The target is a YHS domain-containing (seleno)protein from an uncultured Aquimarina species: MKTSFLIILLVAISNVNAQTGQGLKLTKHYNLENNGKAINGYDLVSYSENSAPKKGSKRIQEKYKGATYYFSSEGNRTKFKSNPQKYLPAYGGWCAYAMADGKKVSVDPETFKIVDDTLYLFYNRFFNNTLNSWNENEKGYKTRADVQWSNILGR

The starting design is a helical minibinder of 69 residues: QKLTPPQQKEFFKKMQQIEARYKRKLAEIRASGLSGKAVKELEAKAEAEYVEDMTRLEKEFQEQAKKSQ

The binder's first helix lies across the target's Y97 and A98, which sit in a helix, and the loop residues K103, V105, Y123 and N128. Its second helix reaches the target's F126 and F127, also in a loop. Every structure and every change in binding here comes from computer prediction, with nothing measured at the bench. Each variant is compared with its parent, the best design up to that point.

The binder's F12, in the first helix, nestles among the target's Y97, A98, V105 and Y123. What does F12M do? Computed binding goes down, and the parent stays. The variant has no reliably modelled position on the target, so its contacts are unknown, but a flexible chain may fill this greasy hollow less well than a ring.

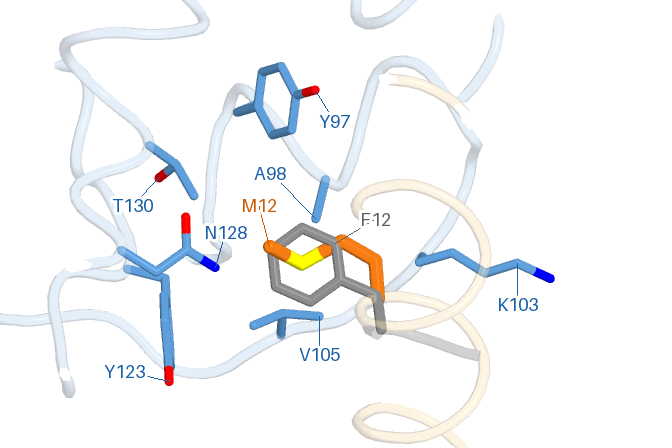
F12M near the target's Y97, A98, V105 and Y123, with the old side chain gray, the new one orange and target residues blue. The close-ups each come from a single predicted structure, whose polar contacts are dashed; only those that persist from model to model count as bonds in the text.

One turn earlier, the binder's Q8 rests against the target's Y97 and hydrogen-bonds to N128. How does Q8E fare? It is a poorer predicted binder and is dropped. Again the placement is uncertain. Glutamate has glutamine's shape, but it adds a charge and cannot donate a hydrogen bond, and either could be the cost.

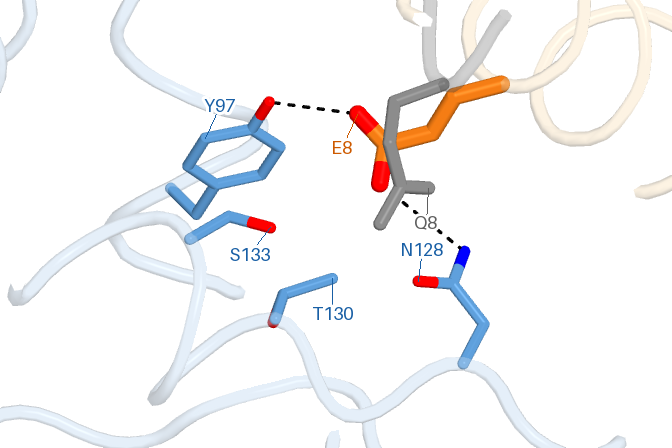
Q8E with the target's Y97 and N128.

What if that same glutamine, between the target's Y97 and N128, becomes histidine, Q8H? Predicted affinity holds steady, so Q8 remains. Histidine gives up N128 but both touches Y97 and hydrogen-bonds to it. The position seems to accept a mostly uncharged side chain that can donate a hydrogen bond.

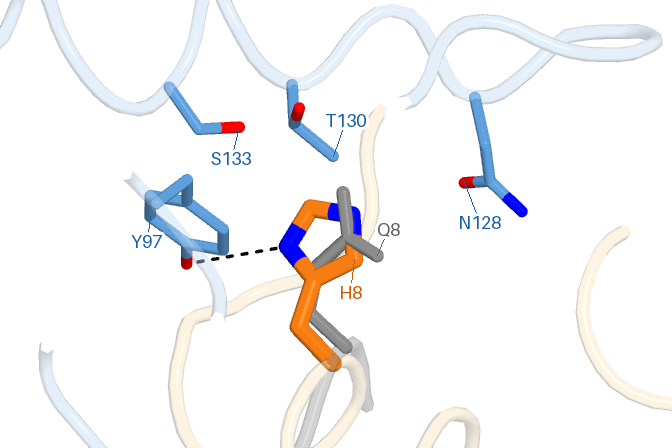
Q8H with the target's Y97 and N128.

Further along the helix, the binder's Q16 leans on the target's K103 and hydrogen-bonds to the backbone of K104. What comes of Q16D? Computed binding is about the same, and the mutation is not kept. The shorter aspartate only grazes K103 and forms no salt bridge, which suggests that the glutamine's contacts add little.

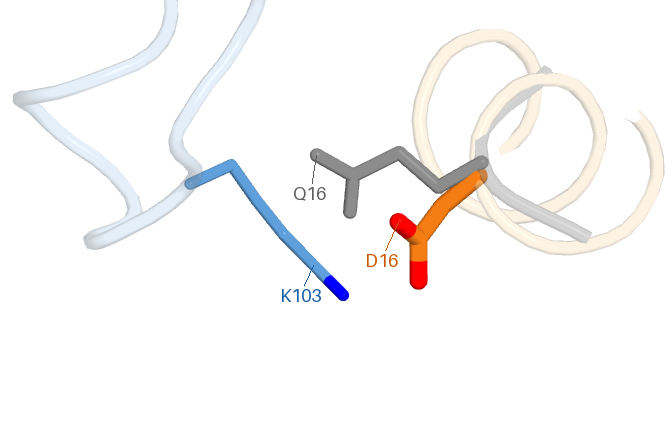
Q16D beside the target's K103, with the old binder laid onto the new pose.

Back among the target's Y97, A98, V105 and Y123, what happens when the binder's ring grows, with F12W? The variant is predicted to bind much as the parent does, and F12 stays. Tryptophan keeps those neighbors and also reaches K103 and T130. There is apparently room for a larger aromatic, though no reward.

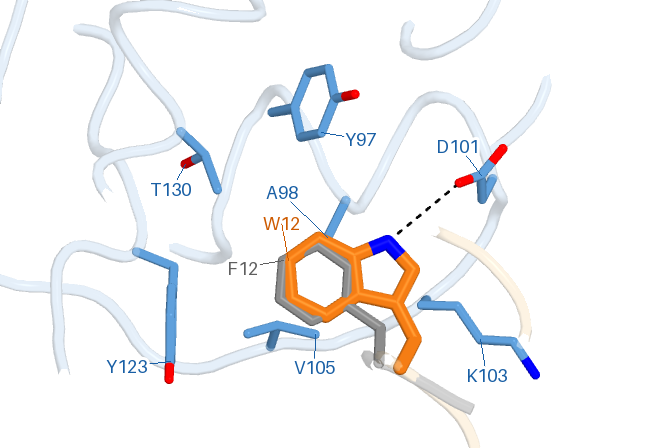
F12W among the target's Y97, A98, K103, V105, Y123 and T130.

Near the start of the first helix, P5 only brushes the target's Y97 and Y141, while the binder's Q17 has no lasting contact. What do P5W and Q17K do together? They are predicted to boost binding, and this variant becomes the parent. W5 spreads over the target's Y97, A100, D101 and Y141, and the binder's K9 now meets D101. K17 stays clear of the target, so the broad new ring is the likelier cause, though this pair cannot settle that.

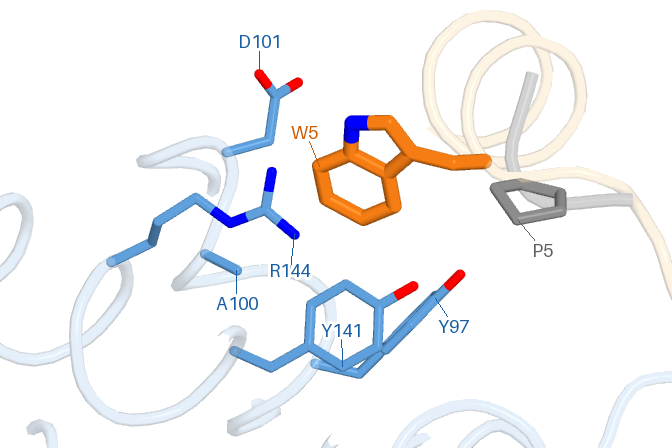
P5W with the target's Y97, A100, D101 and Y141.

In the binder's second helix, V51 makes no consistent contact with the target. Does V51E matter? Predicted affinity increases, and the mutation is carried forward. E51 forms a salt bridge with the target's R125, probably because it supplies both the length and the opposite charge that valine lacks.

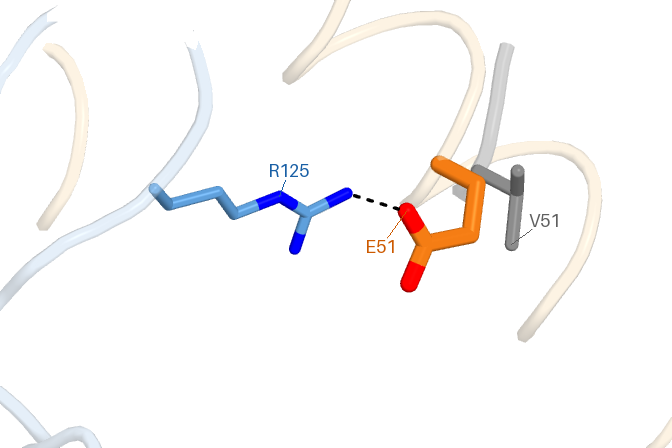
V51E and the target's R125.

The binder's M15, in the first helix, lies against the target's V105 and Y123. What about M15L? The result is a better predicted binder and the new parent. Leucine keeps the same partners, while the binder's E19 gains hydrogen bonds to the target's S106, and K23 gains one to the backbone of L32. A more compact side chain may let the helix settle closer.

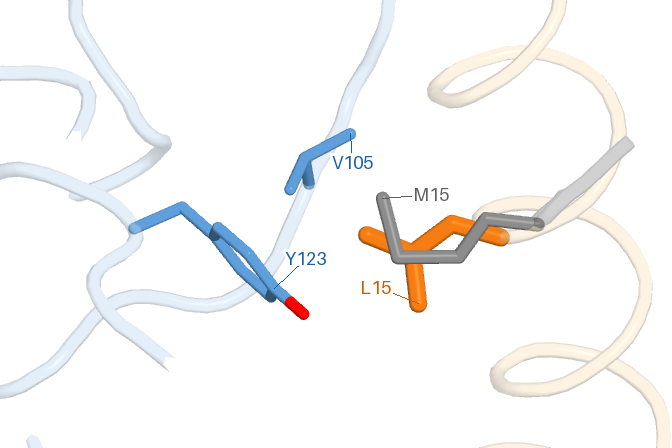
M15L against the target's V105 and Y123.

The binder's Q16 still contacts the target's K103 and K104, E19 hydrogen-bonds to the backbone and side chain of S106, and M54, in the second helix, touches Y123, R125 and F126. What follows from Q16S, E19Q and M54E at once? Computed binding goes up, and all three enter the parent. S16 only skims the target, and Q19 keeps the bond to the S106 backbone. E54 hydrogen-bonds to Y123 and takes over the R125 salt bridge from E51. That polar pairing looks favorable, but the credit cannot be divided.

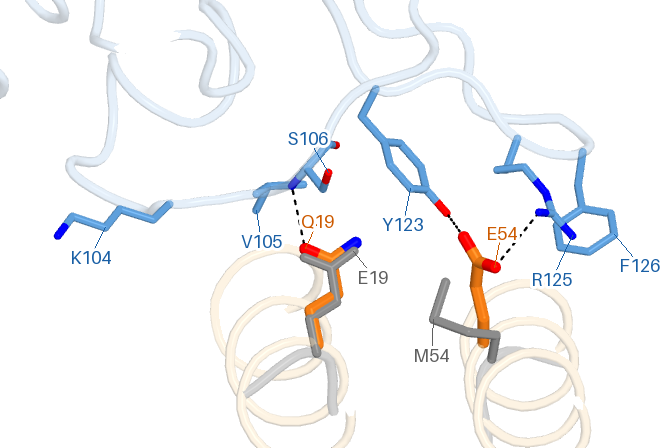
M54E and E19Q with the target's S106, Y123, R125 and F126.

In this parent, K2, in the binder's opening loop, forms a salt bridge with the target's E136. F11 rests on the target's Y123, and F12 sits among Y97, A98, K103, V105 and T130. How do K2R, F11Q and F12W fare together? Predicted affinity decreases sharply, and none is kept. R2 preserves the salt bridge, but W12 loses T130, and Q11 leaves Y123 to hydrogen-bond with N128, which Q8 releases. Since F12W was tolerated earlier, losing the ring at 11 is a reasonable suspect, though an unproven one.

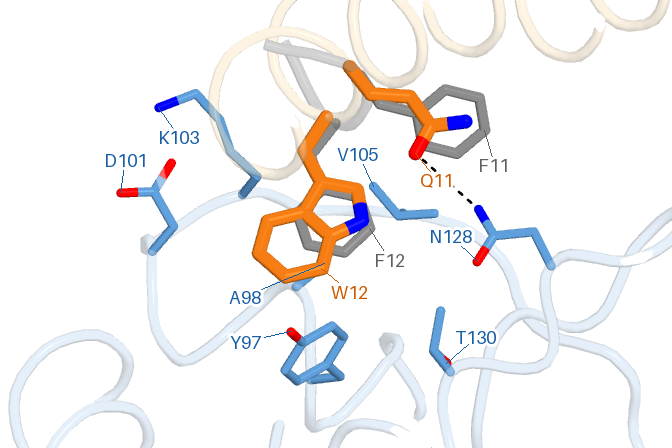
F12W and F11Q with the target's Y97, A98, V105, N128 and T130.

On the second helix, the binder's E58 hydrogen-bonds to the target's Y123 and lies against F126. What is the effect of E58Y? Computed binding hardly moves, and the parent stands. Tyrosine keeps F126 but not the hydrogen bond, and the binder's L15 and Q62 slip off the target's V105 and F127. Perhaps a ring against F126 offsets those losses.

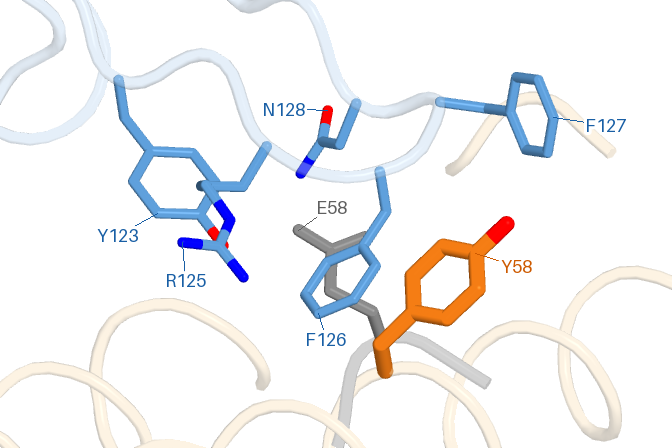
E58Y near the target's Y123 and F126.

The binder's F12 is surrounded by the target's Y97, A98, K103, V105 and T130. What does one added hydroxyl, F12Y, do there? It is predicted to diminish binding greatly and is discarded. Tyrosine has the same neighbors, so the contacts do not explain the drop. One possibility is that the hydroxyl is shielded from water without finding a partner.

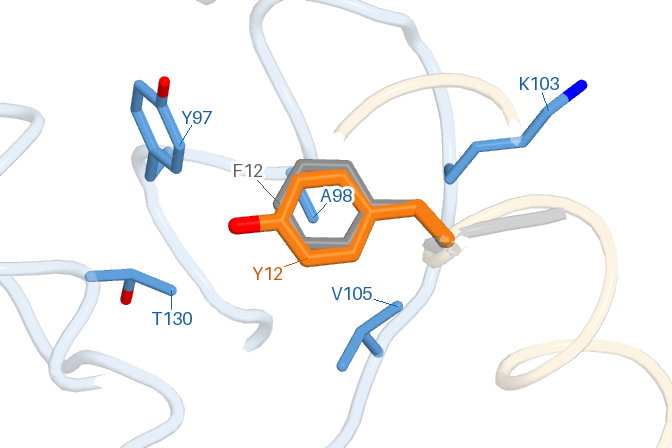
F12Y among the target's Y97, A98, K103, V105 and T130.

The binder's W5 covers the target's Y97, A100, D101 and Y141. What happens on returning to proline, W5P? Computed binding goes down, so tryptophan stays. Proline makes only glancing contact with Y97 and Y141, and the binder's L15 loses the target's V105. With K17 still present, this isolates position 5 and supports the idea that covering this patch matters.

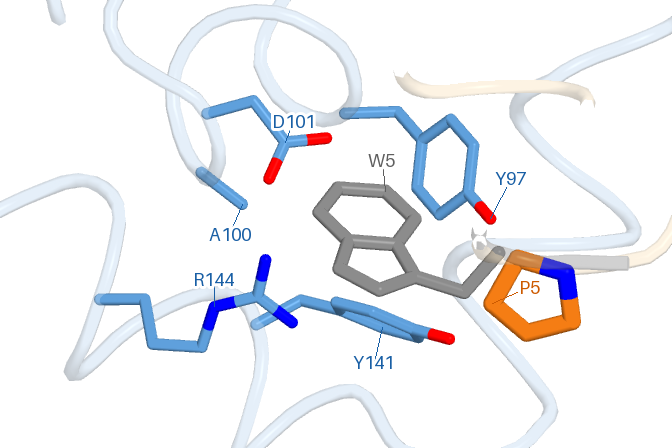
W5P with the target's Y97, A100, D101 and Y141.

Suppose W5P, at that same patch, is combined with E54A, which replaces the glutamate bonded to the target's Y123 and R125. What then? This is a poorer predicted binder than the parent and is set aside. P5 and A54 both scarcely reach the target, while the binder's E51 resumes its salt bridge with R125. W5P alone gives a broadly similar decline, so E51 may be compensating for the alanine.

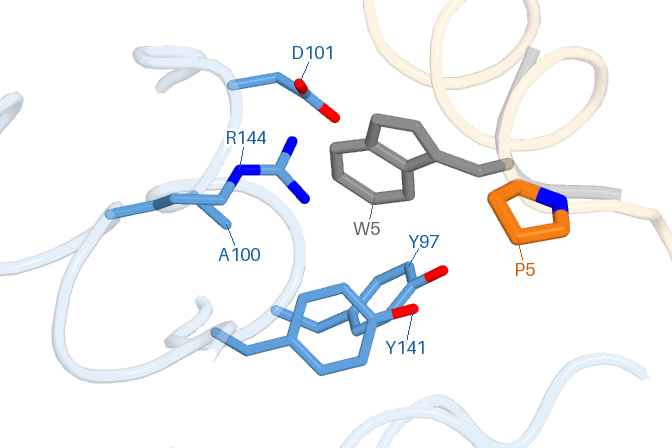
W5P, one of this variant's mutations, with the target's Y97, A100, D101 and Y141.

And if the binder's E54, the partner of the target's Y123 and R125, becomes tryptophan, E54W? Predicted affinity is essentially unchanged, and E54 is retained. W54 lies against both residues and hydrogen-bonds to Y123, while the binder's E51 and T55 bond to R125. It seems the arginine can be served from more than one position.

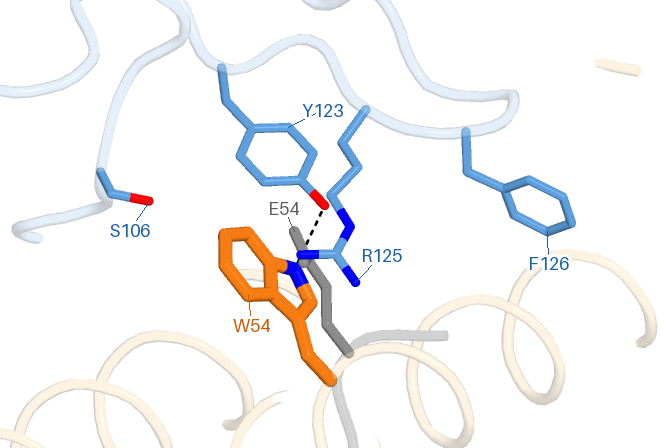
E54W with the target's Y123 and R125.

In the first helix, W5 covers the target's patch around Y97 and Y141, F11 meets Y123, and F12 fills the hollow by A98 and V105. What do W5H, F11L and F12Y do together? Computed binding goes down steeply, and the parent is unchanged. H5 and L11 make only faint contact, and Y12 leaves V105 and K103 and hydrogen-bonds to N128. F12Y alone causes a large predicted loss, so the share of the other mutations is unknown.

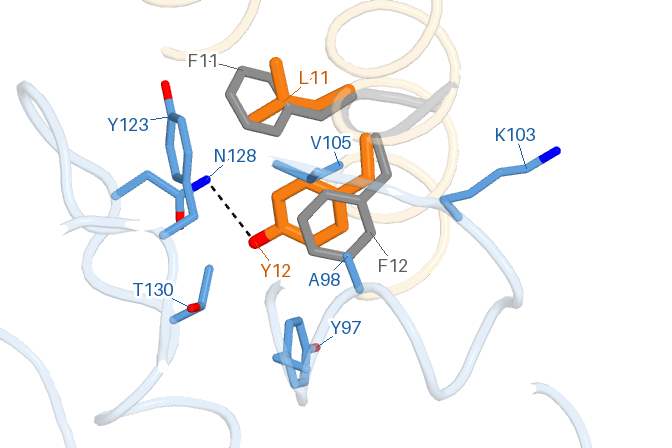
F12Y and F11L with the target's Y97, A98, V105, Y123 and N128.

The binder's L15 sits against the target's V105 and Y123. How does L15F compare? Predicted affinity decreases, and leucine stays. The ring touches the same residues, but the binder's K13 loses the target's K103, and Q19 shifts its contacts along K104, V105 and S106. With leucine ahead of both methionine and phenylalanine, this spot probably prefers a compact, branched shape.

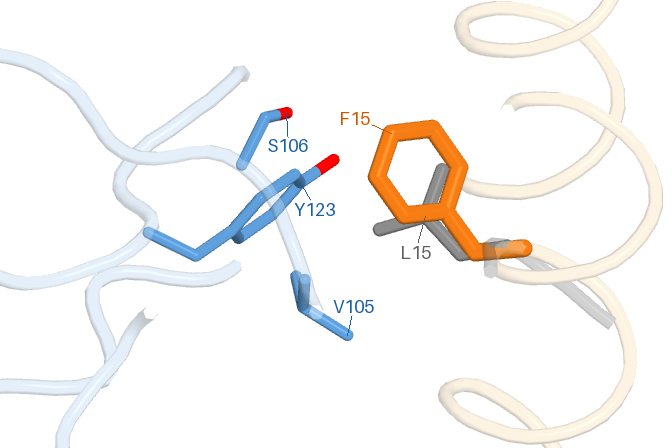
L15F against the target's V105 and Y123.

The binder's K9 touches the target's D101, A27 just brushes N34, and E58 contacts Y123 and F126. What results from K9E, A27Q and E58Y? The combination is predicted to diminish binding greatly and is not adopted. Q27 hydrogen-bonds to N34, and Y58 keeps F126. E9 gains a salt bridge with the target's R144 but sits close to the like-charged D101, and W5 loses A100 and D101. E58Y alone makes little difference, so repulsion at position 9 is a plausible cause, though it is not isolated.

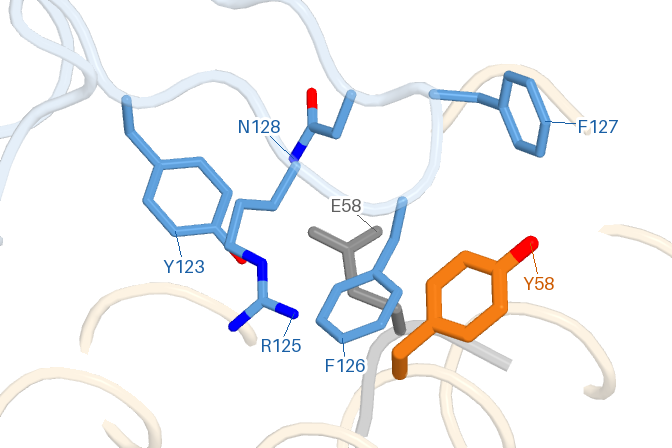
E58Y, one of this variant's mutations, near the target's Y123 and F126.

The best design overall carries P5W, M15L, Q16S, Q17K, E19Q, V51E and M54E. It is a far better predicted binder than the start, with a confidently modelled interface: QKLTWPQQKEFFKKLSKIQARYKRKLAEIRASGLSGKAVKELEAKAEAEYEEDETRLEKEFQEQAKKSQ

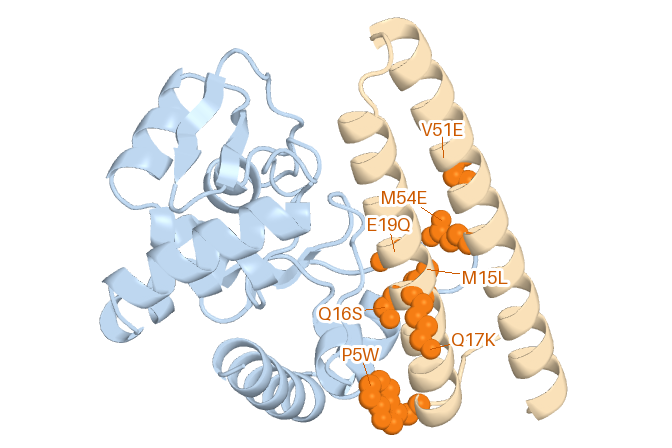
The final complex, with the target pale blue, the binder pale orange and side chains that differ from the start as orange spheres.

What does this target want from a binder? The predictions favor a hydrophobic stripe along the first helix: tryptophan at 5 over the target's Y97 and Y141, phenylalanine at 12 between Y97 and V105, and leucine at 15 against V105 and Y123. Phenylalanine at 11 is worth keeping, although it is never changed alone. Around this stripe they favor glutamine or histidine at 8, a hydrogen bond from 19 to the target's S106 backbone, and glutamate at 51 or 54 facing R125. Positions 16, 54 and 58 each tolerate some change.

The predictions argue against proline at 5, glutamate at 8, methionine or especially tyrosine at 12, phenylalanine at 15 and, less certainly, a negative charge at 9 beside the target's D101.